The surface this binder covers is a patch of helix and loop on a bacterial CGGC domain-containing protein. A helical stretch presents leucine, arginine, aspartate and methionine, then runs into a loop, while a second loop nearby contributes a lysine and prolines.

The target sequence: MMTKVGIIGCKLRWDMGCPRYSSHVSCFLACMNKKGAFSNLEDPVVVSFCSCNGCPGKGRFEKAEIMKNDLKVDVIMLASCCYKPPKCTNIDQSARDIEEKLKIRVIRGTVTESCGEMSSKK

The binder is a 118-residue nanobody, which starts as: EVQLVESGGGLVQPGGSLRLSCAASGFTPRSHLVSWVRQAPGKGLEWIGRIGFQMATKYNPSLQSLVTISRDNSKNTLYLQMNSLRAEDTATYYCARAGRGGAPDFYWGQGTTVTVSS

Structure prediction before any mutation:
């Protein structure tokens, strides 16, 4: 039973170049190996992977809405890069808004265990 | 140990130009992606551009006509040239290097502050 995952990352970090030459491979490997925040998902498959449109989190809600309604993802994961110092200033409010307004499970992290509140330090 | 140290900030008049430096140590800048990023007071971080292998550059389209990023490999130093400065360019400017996997994802400098004011 496959869990369809949409991932939304940080535009700033994508522009700077994610580790390993902007390959985004850490998130894909975490999914394939059921590591980090993927560890409790049943047969996770990444079906959509994008970033916001700029700080702080511009366009994130709209992309989540497309992922839920058009792509039919089962869960939205906010990538760990959104939570690493400096943490995206509105990421926690974004997660709550997406979960409450779109009625879809939001996981706060990808390569790390889901830990949004733990990542508030700089 | 990887370190990045920005310098060259200060007070500049509108319309002026300024060149910031990023002294790199603990790695060879020519083999990494290094970005310039800024943060205006009370605002979020804004990516300016990056330089990578073979001096290849990429810029934020909204800033592309105002900035130039370069590197002097003999000095392990990167530069950000800014022209036609405006009050909204007042910010702390950082250089940051992408990681190669594992932790940390990025190495950040401490920043240098630019104030554009009459």
């Amino acid at each position: 039973m496959m869990t369809k995952v949409g991932i939304i990352g940080c535009k700033l970090r994508w522009d700077m170049g994610c580790p390993r030459y902007s390959s985004h491979v850490s998130c894909f490997l975490a999914c394939m190996n059921k590591k980090g925040a993927f560890s409790n998902l049943e047969d996770p498959v990444v079906v959509s992977f994008c970033s916001c449109n700029g700080c702080p989190g511009k366009g994130r809600f709209e992309k989540a809405e497309i992922m839920k309604n058009d792509l039919k993802v089962d869960v939205i994961m906010l990538a760990s890069c959104c939570y690493k110092p400096p943490k995206c200033t509105n990421i926690d409010q974004s997660a709550r808004d997406i979960e409450e307004k779109l009625k879809i499970r939001v996981i706060r992290g990808t390569v790390t265990e889901s830990c949004g509140e733990m990542s508030s330090k700089k | 140990e990887v370190q990045l140290v920005e310098s060259g900030g200060g007070l500049v008049q509108p319309g002026g130009s300024l060149r910031l430096s990023c002294a790199a140590s603990g790695f060879t800048p020519r083999s990494h992606l290094v970005s310039w990023v800024r943060q205006a007071p009370g605002k979020g971080l804004e990516w300016i551009g990056r330089i990578g292998f073979q001096m290849a550059t990429k810029y934020n389209p909204s800033l592309q006509s105002l900035v130039t990023i370069s590197r002097d490999n003999s000095k392990n130093t990167l530069y950000l040239q800014m022209n036609s400065l405006r009050a909204e360019d007042t910010a702390t400017y950082y250089c940051a290097r992408a990681g190669r996997g594992g932790a940390p994802d990025f190495y950040w400098g401490q920043g240098t502050t630019v104030t554009v004011s009459s």

Residues are numbered sequentially along each chain, not by an antibody scheme. Every structure and binding outcome here is a prediction from a modelled interface, with nothing measured. Each round makes replacements in the parent, the best-ranked design so far.

In round 1, the F53W variant's engagement with the target likely remains steady. The binder's F53, in CDR2, rests against target Y21, whereas the larger tryptophan finds no lasting partner. That aromatic contact therefore seems dispensable. The parent stays as it is.

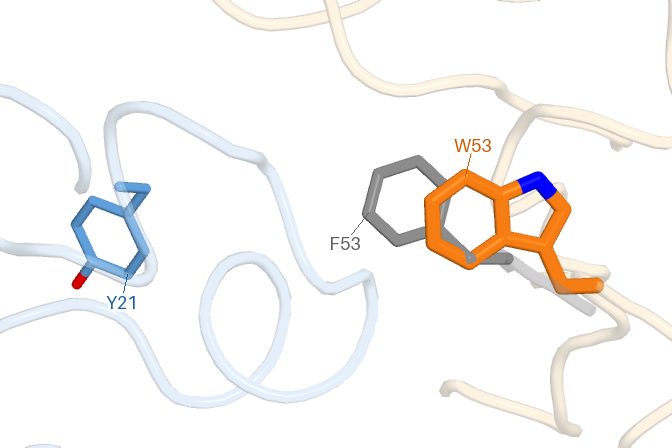
F53W beside target Y21, with the old side chain gray, the new one orange and the target blue. Here and below, any dashes link polar atoms that lie close in one sampled model; the text counts only contacts that most of the models share.

In round 2, G102A is predicted to make the binder stickier toward the target, and it is carried forward. Neither residue at this CDR3 position keeps a steady contact, so the contacts do not explain the gain. Alanine may help by restricting the loop's flexibility.

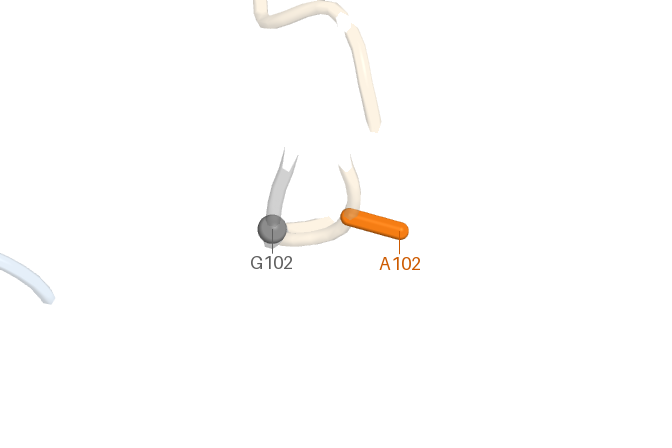
G102A, with no target residue close enough to draw.

Round 3 brings S35L with G99V. The pair badly hurts predicted binding. In the parent, S35 of CDR1 lies against target M16, and G99 of CDR3 grazes target P19 and R20. The variant cannot be placed reliably on the target. Extra bulk at either position could be responsible.

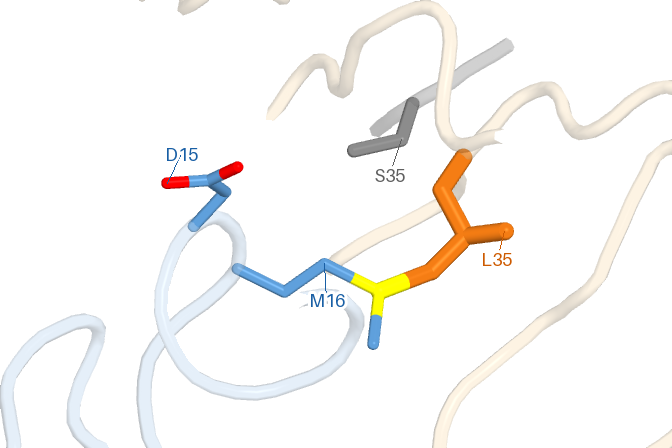
S35L near target D15 and M16.

Carrying D105T and F106G in round 4, the binder is expected to form a far weaker interaction than the parent does. These CDR3 replacements remove both the charge that pairs with target K84 and the ring that lies against target R13 and M16. No convincing binding arrangement emerges, and the two losses cannot be separated.

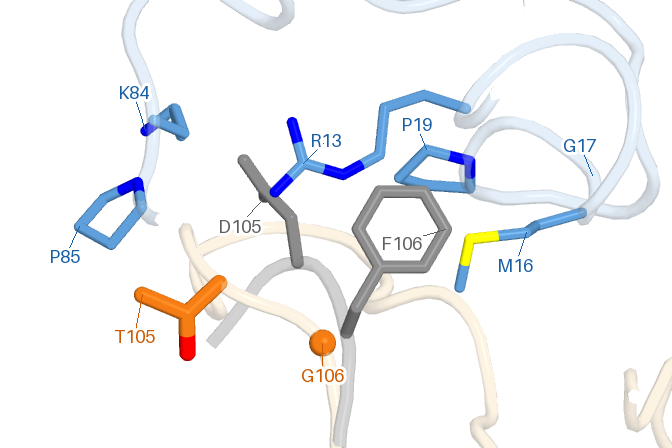
D105T and F106G laid onto the parent's pose, with target R13, M16, G17, P19, K84 and P85.

Should round 5's A98E and G101A be adopted, the target is predicted to be held far more weakly. In the parent's CDR3, A98 sits against target G17, while G101 only brushes target P19 and R20. The variant's placement is uncertain. Glutamate may fit poorly so near the target backbone, though this pair alone cannot show that.

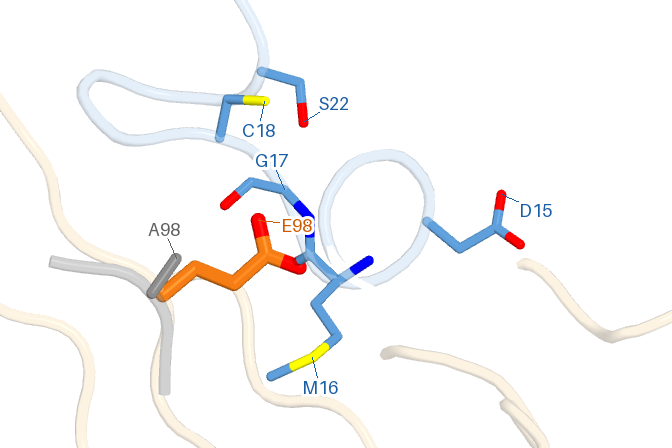
A98E laid onto the parent's pose, with target D15, M16, G17, C18 and S22.

In round 6, the S35R variant's engagement likely fades sharply. A small serine beside target M16 becomes a long, charged arginine, and the model no longer settles on a complex. Together with round 3, this suggests that binder position 35 has little room to spare.

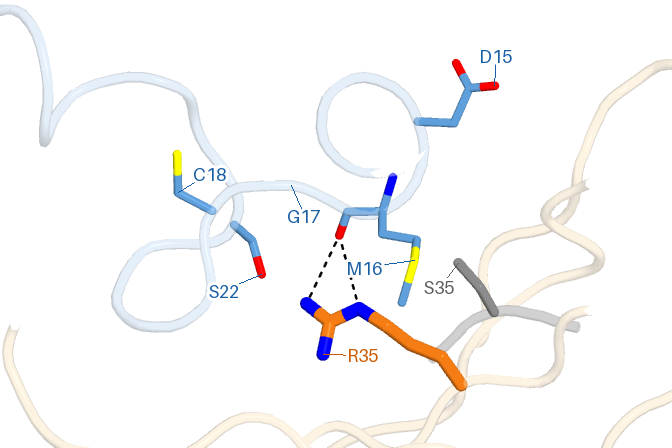
S35R among target D15, M16, G17, C18 and S22.

In round 7, F53K and A103S together render the binder stickier in the model, and both join the parent. Lysine gives up the contact with target Y21, as tryptophan did, and CDR3 position 103 has no stable contact before or after. The contacts offer no explanation, and neither replacement can take the credit alone.

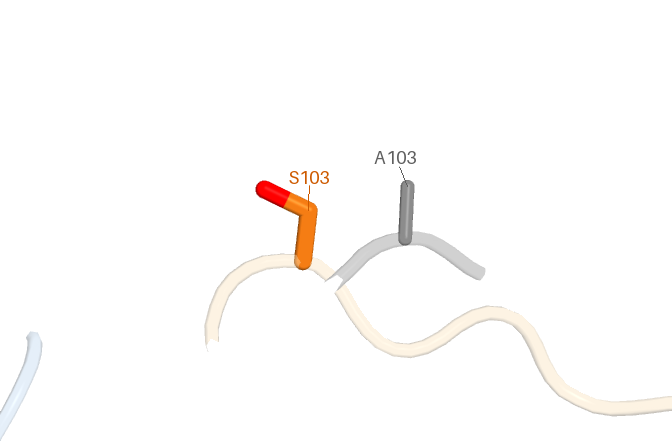
A103S, with no target residue within drawing range.

Let's talk about A98E on its own, in round 8. It greatly hurts predicted binding. The parent's alanine lightly touches target M16, G17 and P19, and with glutamate there is no dependable pose. This replacement could thus account for round 5, probably because a larger, charged group is forced into a tight space with little water.

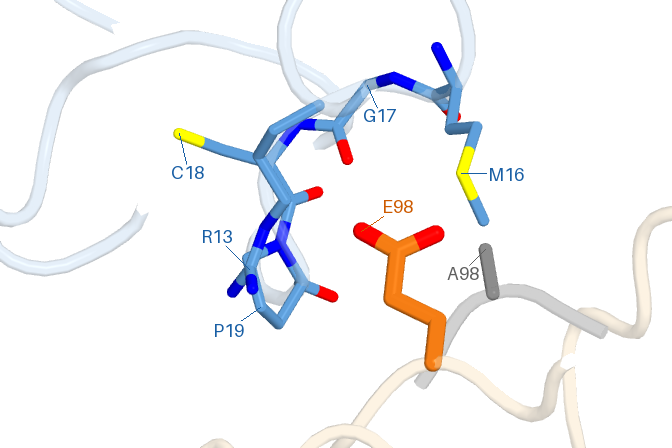
A98E with target R13, M16, G17, C18 and P19.

With G99K in round 9, the binder forms a weaker computed interaction than the parent. Lysine skims target P19 just as glycine does. Elsewhere, binder S35 and V37 gain contact with target M16, so the contacts do not account for the decline.

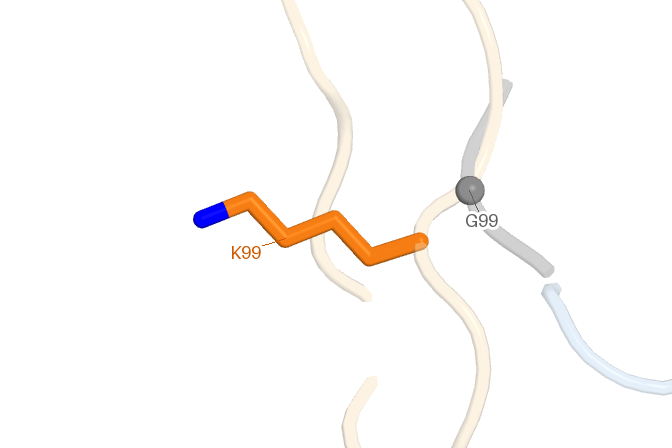
G99K, with no target residue near enough to show.

If round 10's G99V is adopted, the target is expected to be held more weakly. Valine also just grazes target P19, and the loss comes despite new packing of binder S35 and V37 against target M16, and of binder L45 against target P86. Since two very different side chains both lose ground, CDR3 may need glycine's backbone freedom here.

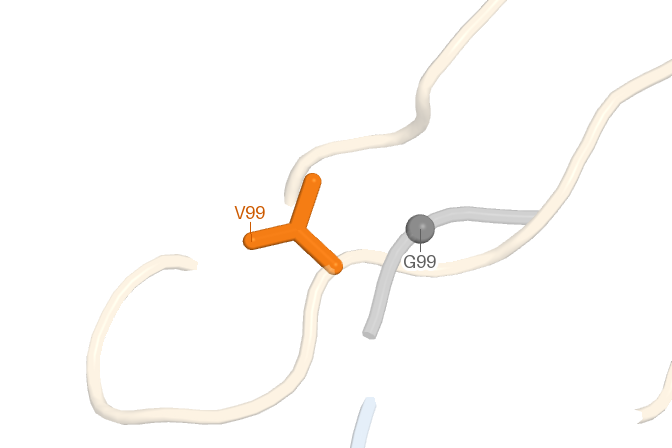
G99V, with no target residue close enough to appear.

In round 11, the F106W variant's engagement with the target likely intensifies, making it the new parent. Phenylalanine lies against target R13, M16, C18 and K84. Tryptophan keeps all but C18, reaches target P19 and C81, and hydrogen-bonds to the backbone of target G17. Binder V37 also meets target M16.

The indole plausibly suits this site because it combines a broad ring, able to cover methionine and the carbon stems of arginine and lysine, with an NH donor that phenylalanine lacks.

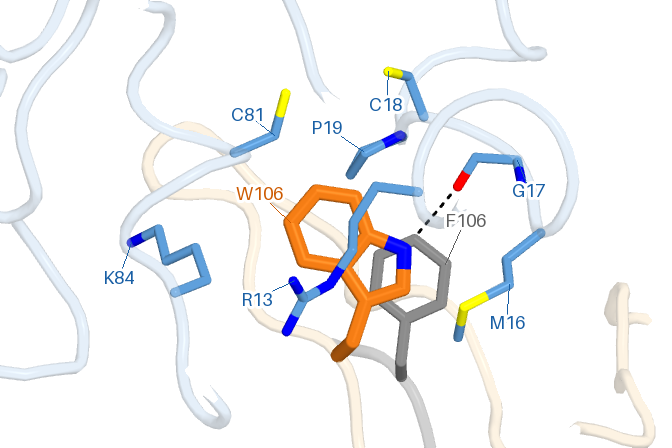
F106W among target R13, M16, G17, C18, P19, C81 and K84.

In round 12, W106Q leaves the binder far less sticky in the prediction. Glutamine touches and hydrogen-bonds to target R13, but abandons tryptophan's contacts with target M16, G17, P19, C81 and K84. New contacts from binder L45 to target P86 and binder W108 to target R13 do not compensate. A hydrogen bond appears to be no substitute for the ring.

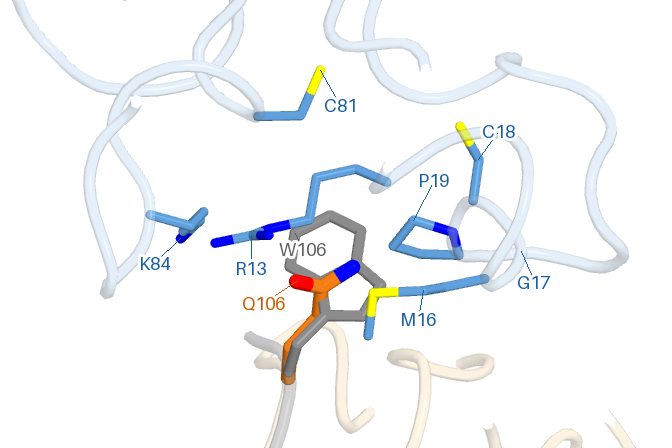
W106Q among target R13, M16, G17, C18, P19, C81 and K84.

Round 13 turns to G101M with A102Y. The pair hurts modelled binding. Where the parent's residues have little or no contact, methionine reaches target R20, S26 and L29, and tyrosine reaches target L29, A30 and K35. Binder L33 also meets target Y21, binder L45 meets target P86, and binder S35 hydrogen-bonds to the backbone of target M16.

However, binder P104 and W106 both come away from target P19, and W106 loses its bond to target G17. The new contacts seem to be bought at the expense of more valuable ones.

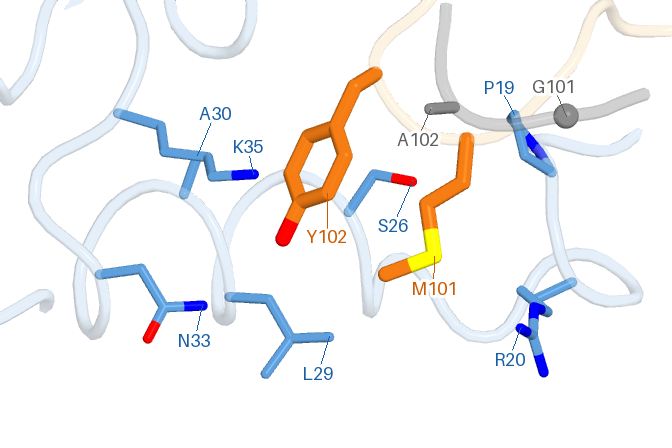
G101M and A102Y with target P19, R20, S26, L29, A30, N33 and K35.

Carrying G99R and P104D in round 14, the binder has a weaker predicted interaction than the parent. Arginine, like glycine, only brushes target P19. Aspartate keeps proline's contact with that residue and adds a hydrogen bond to target S26 and a backbone hydrogen bond to target K84. Binder A98 also settles against target P19, but binder D105 loses its salt bridge to target K84. That loss, the missing glycine or the loss of proline's rigidity could each contribute.

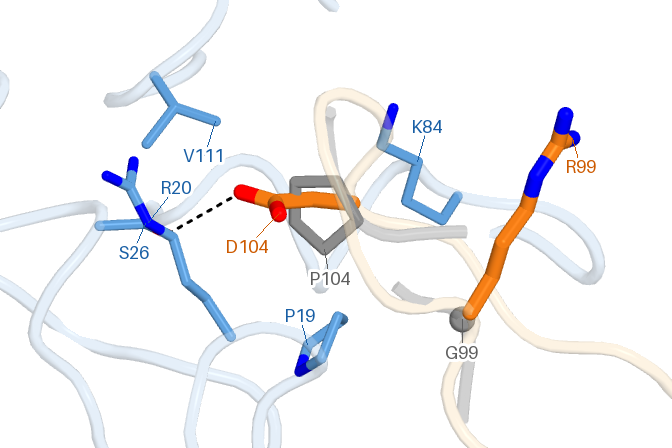
G99R and P104D with target P19, R20, S26, K84 and V111.

Should S35E and W106I be adopted in round 15, the computed hold on the target loosens greatly. Glutamate puts bulk and charge where serine meets target M16, and isoleucine lacks both tryptophan's wide ring and its donor for target G17. No trustworthy pose results, and earlier rounds make both replacements suspect.

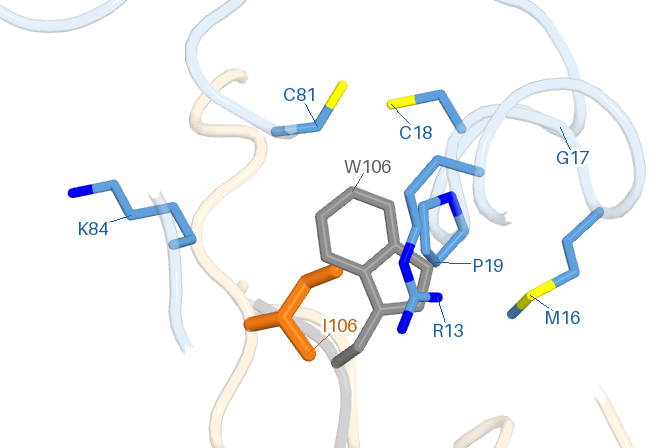
W106I with target R13, M16, G17, C18, P19, C81 and K84.

In round 16, the R100I variant's engagement likely stays about level, and the parent is kept. Arginine and isoleucine each make only glancing contact with target P19, which may be why this CDR3 position accepts such different chemistry.

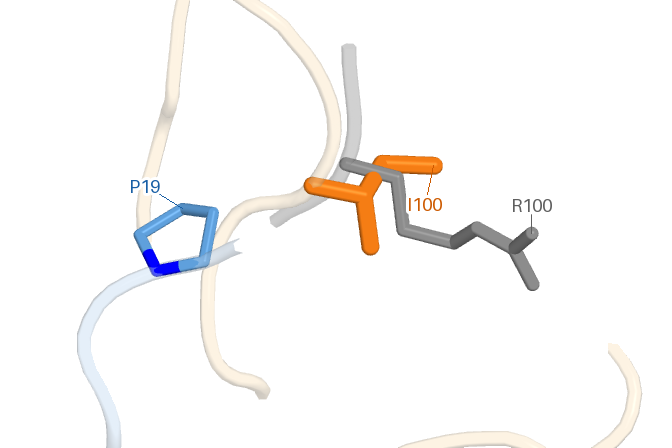
R100I beside target P19.

The best design overall is the round 11 variant, carrying F53K, G102A, A103S and F106W. Its interface is modelled with confidence, and its predicted binding is far better than that of the start.

Its sequence: EVQLVESGGGLVQPGGSLRLSCAASGFTPRSHLVSWVRQAPGKGLEWIGRIGKQMATKYNPSLQSLVTISRDNSKNTLYLQMNSLRAEDTATYYCARAGRGASPDWYWGQGTTVTVSS

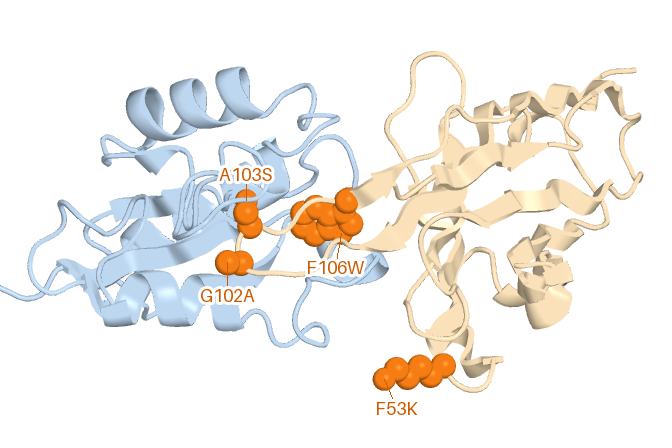
The final complex, with the target pale blue, the binder pale orange and the side chains of F53K, G102A, A103S and F106W as orange spheres.

For this target, the predictions favor a binder built around target M16 and the loop that follows it. Binder position 106 wants a large aromatic side chain, and tryptophan, with its bond to the backbone of target G17, is the best of those tried. Beside it, the favored design has P104 against target P19 and the acidic D105 paired with target K84, though neither is tested alone. The framework, never varied here, supplies hydrophobic V37, L45, W47 and W108 across target L12, D15, M16 and P86, while binder R50 bonds to the backbone of target D15.

The predictions also favor keeping the binder small in certain places: serine at 35, alanine at 98 and 102, and glycine at 99. Positions 53 and 100 are more forgiving. The things to avoid are bulky, charged residues at 35 or 98, losing the ring at 106, and extra CDR3 contacts that come at the cost of the hold on target G17, P19 and K84.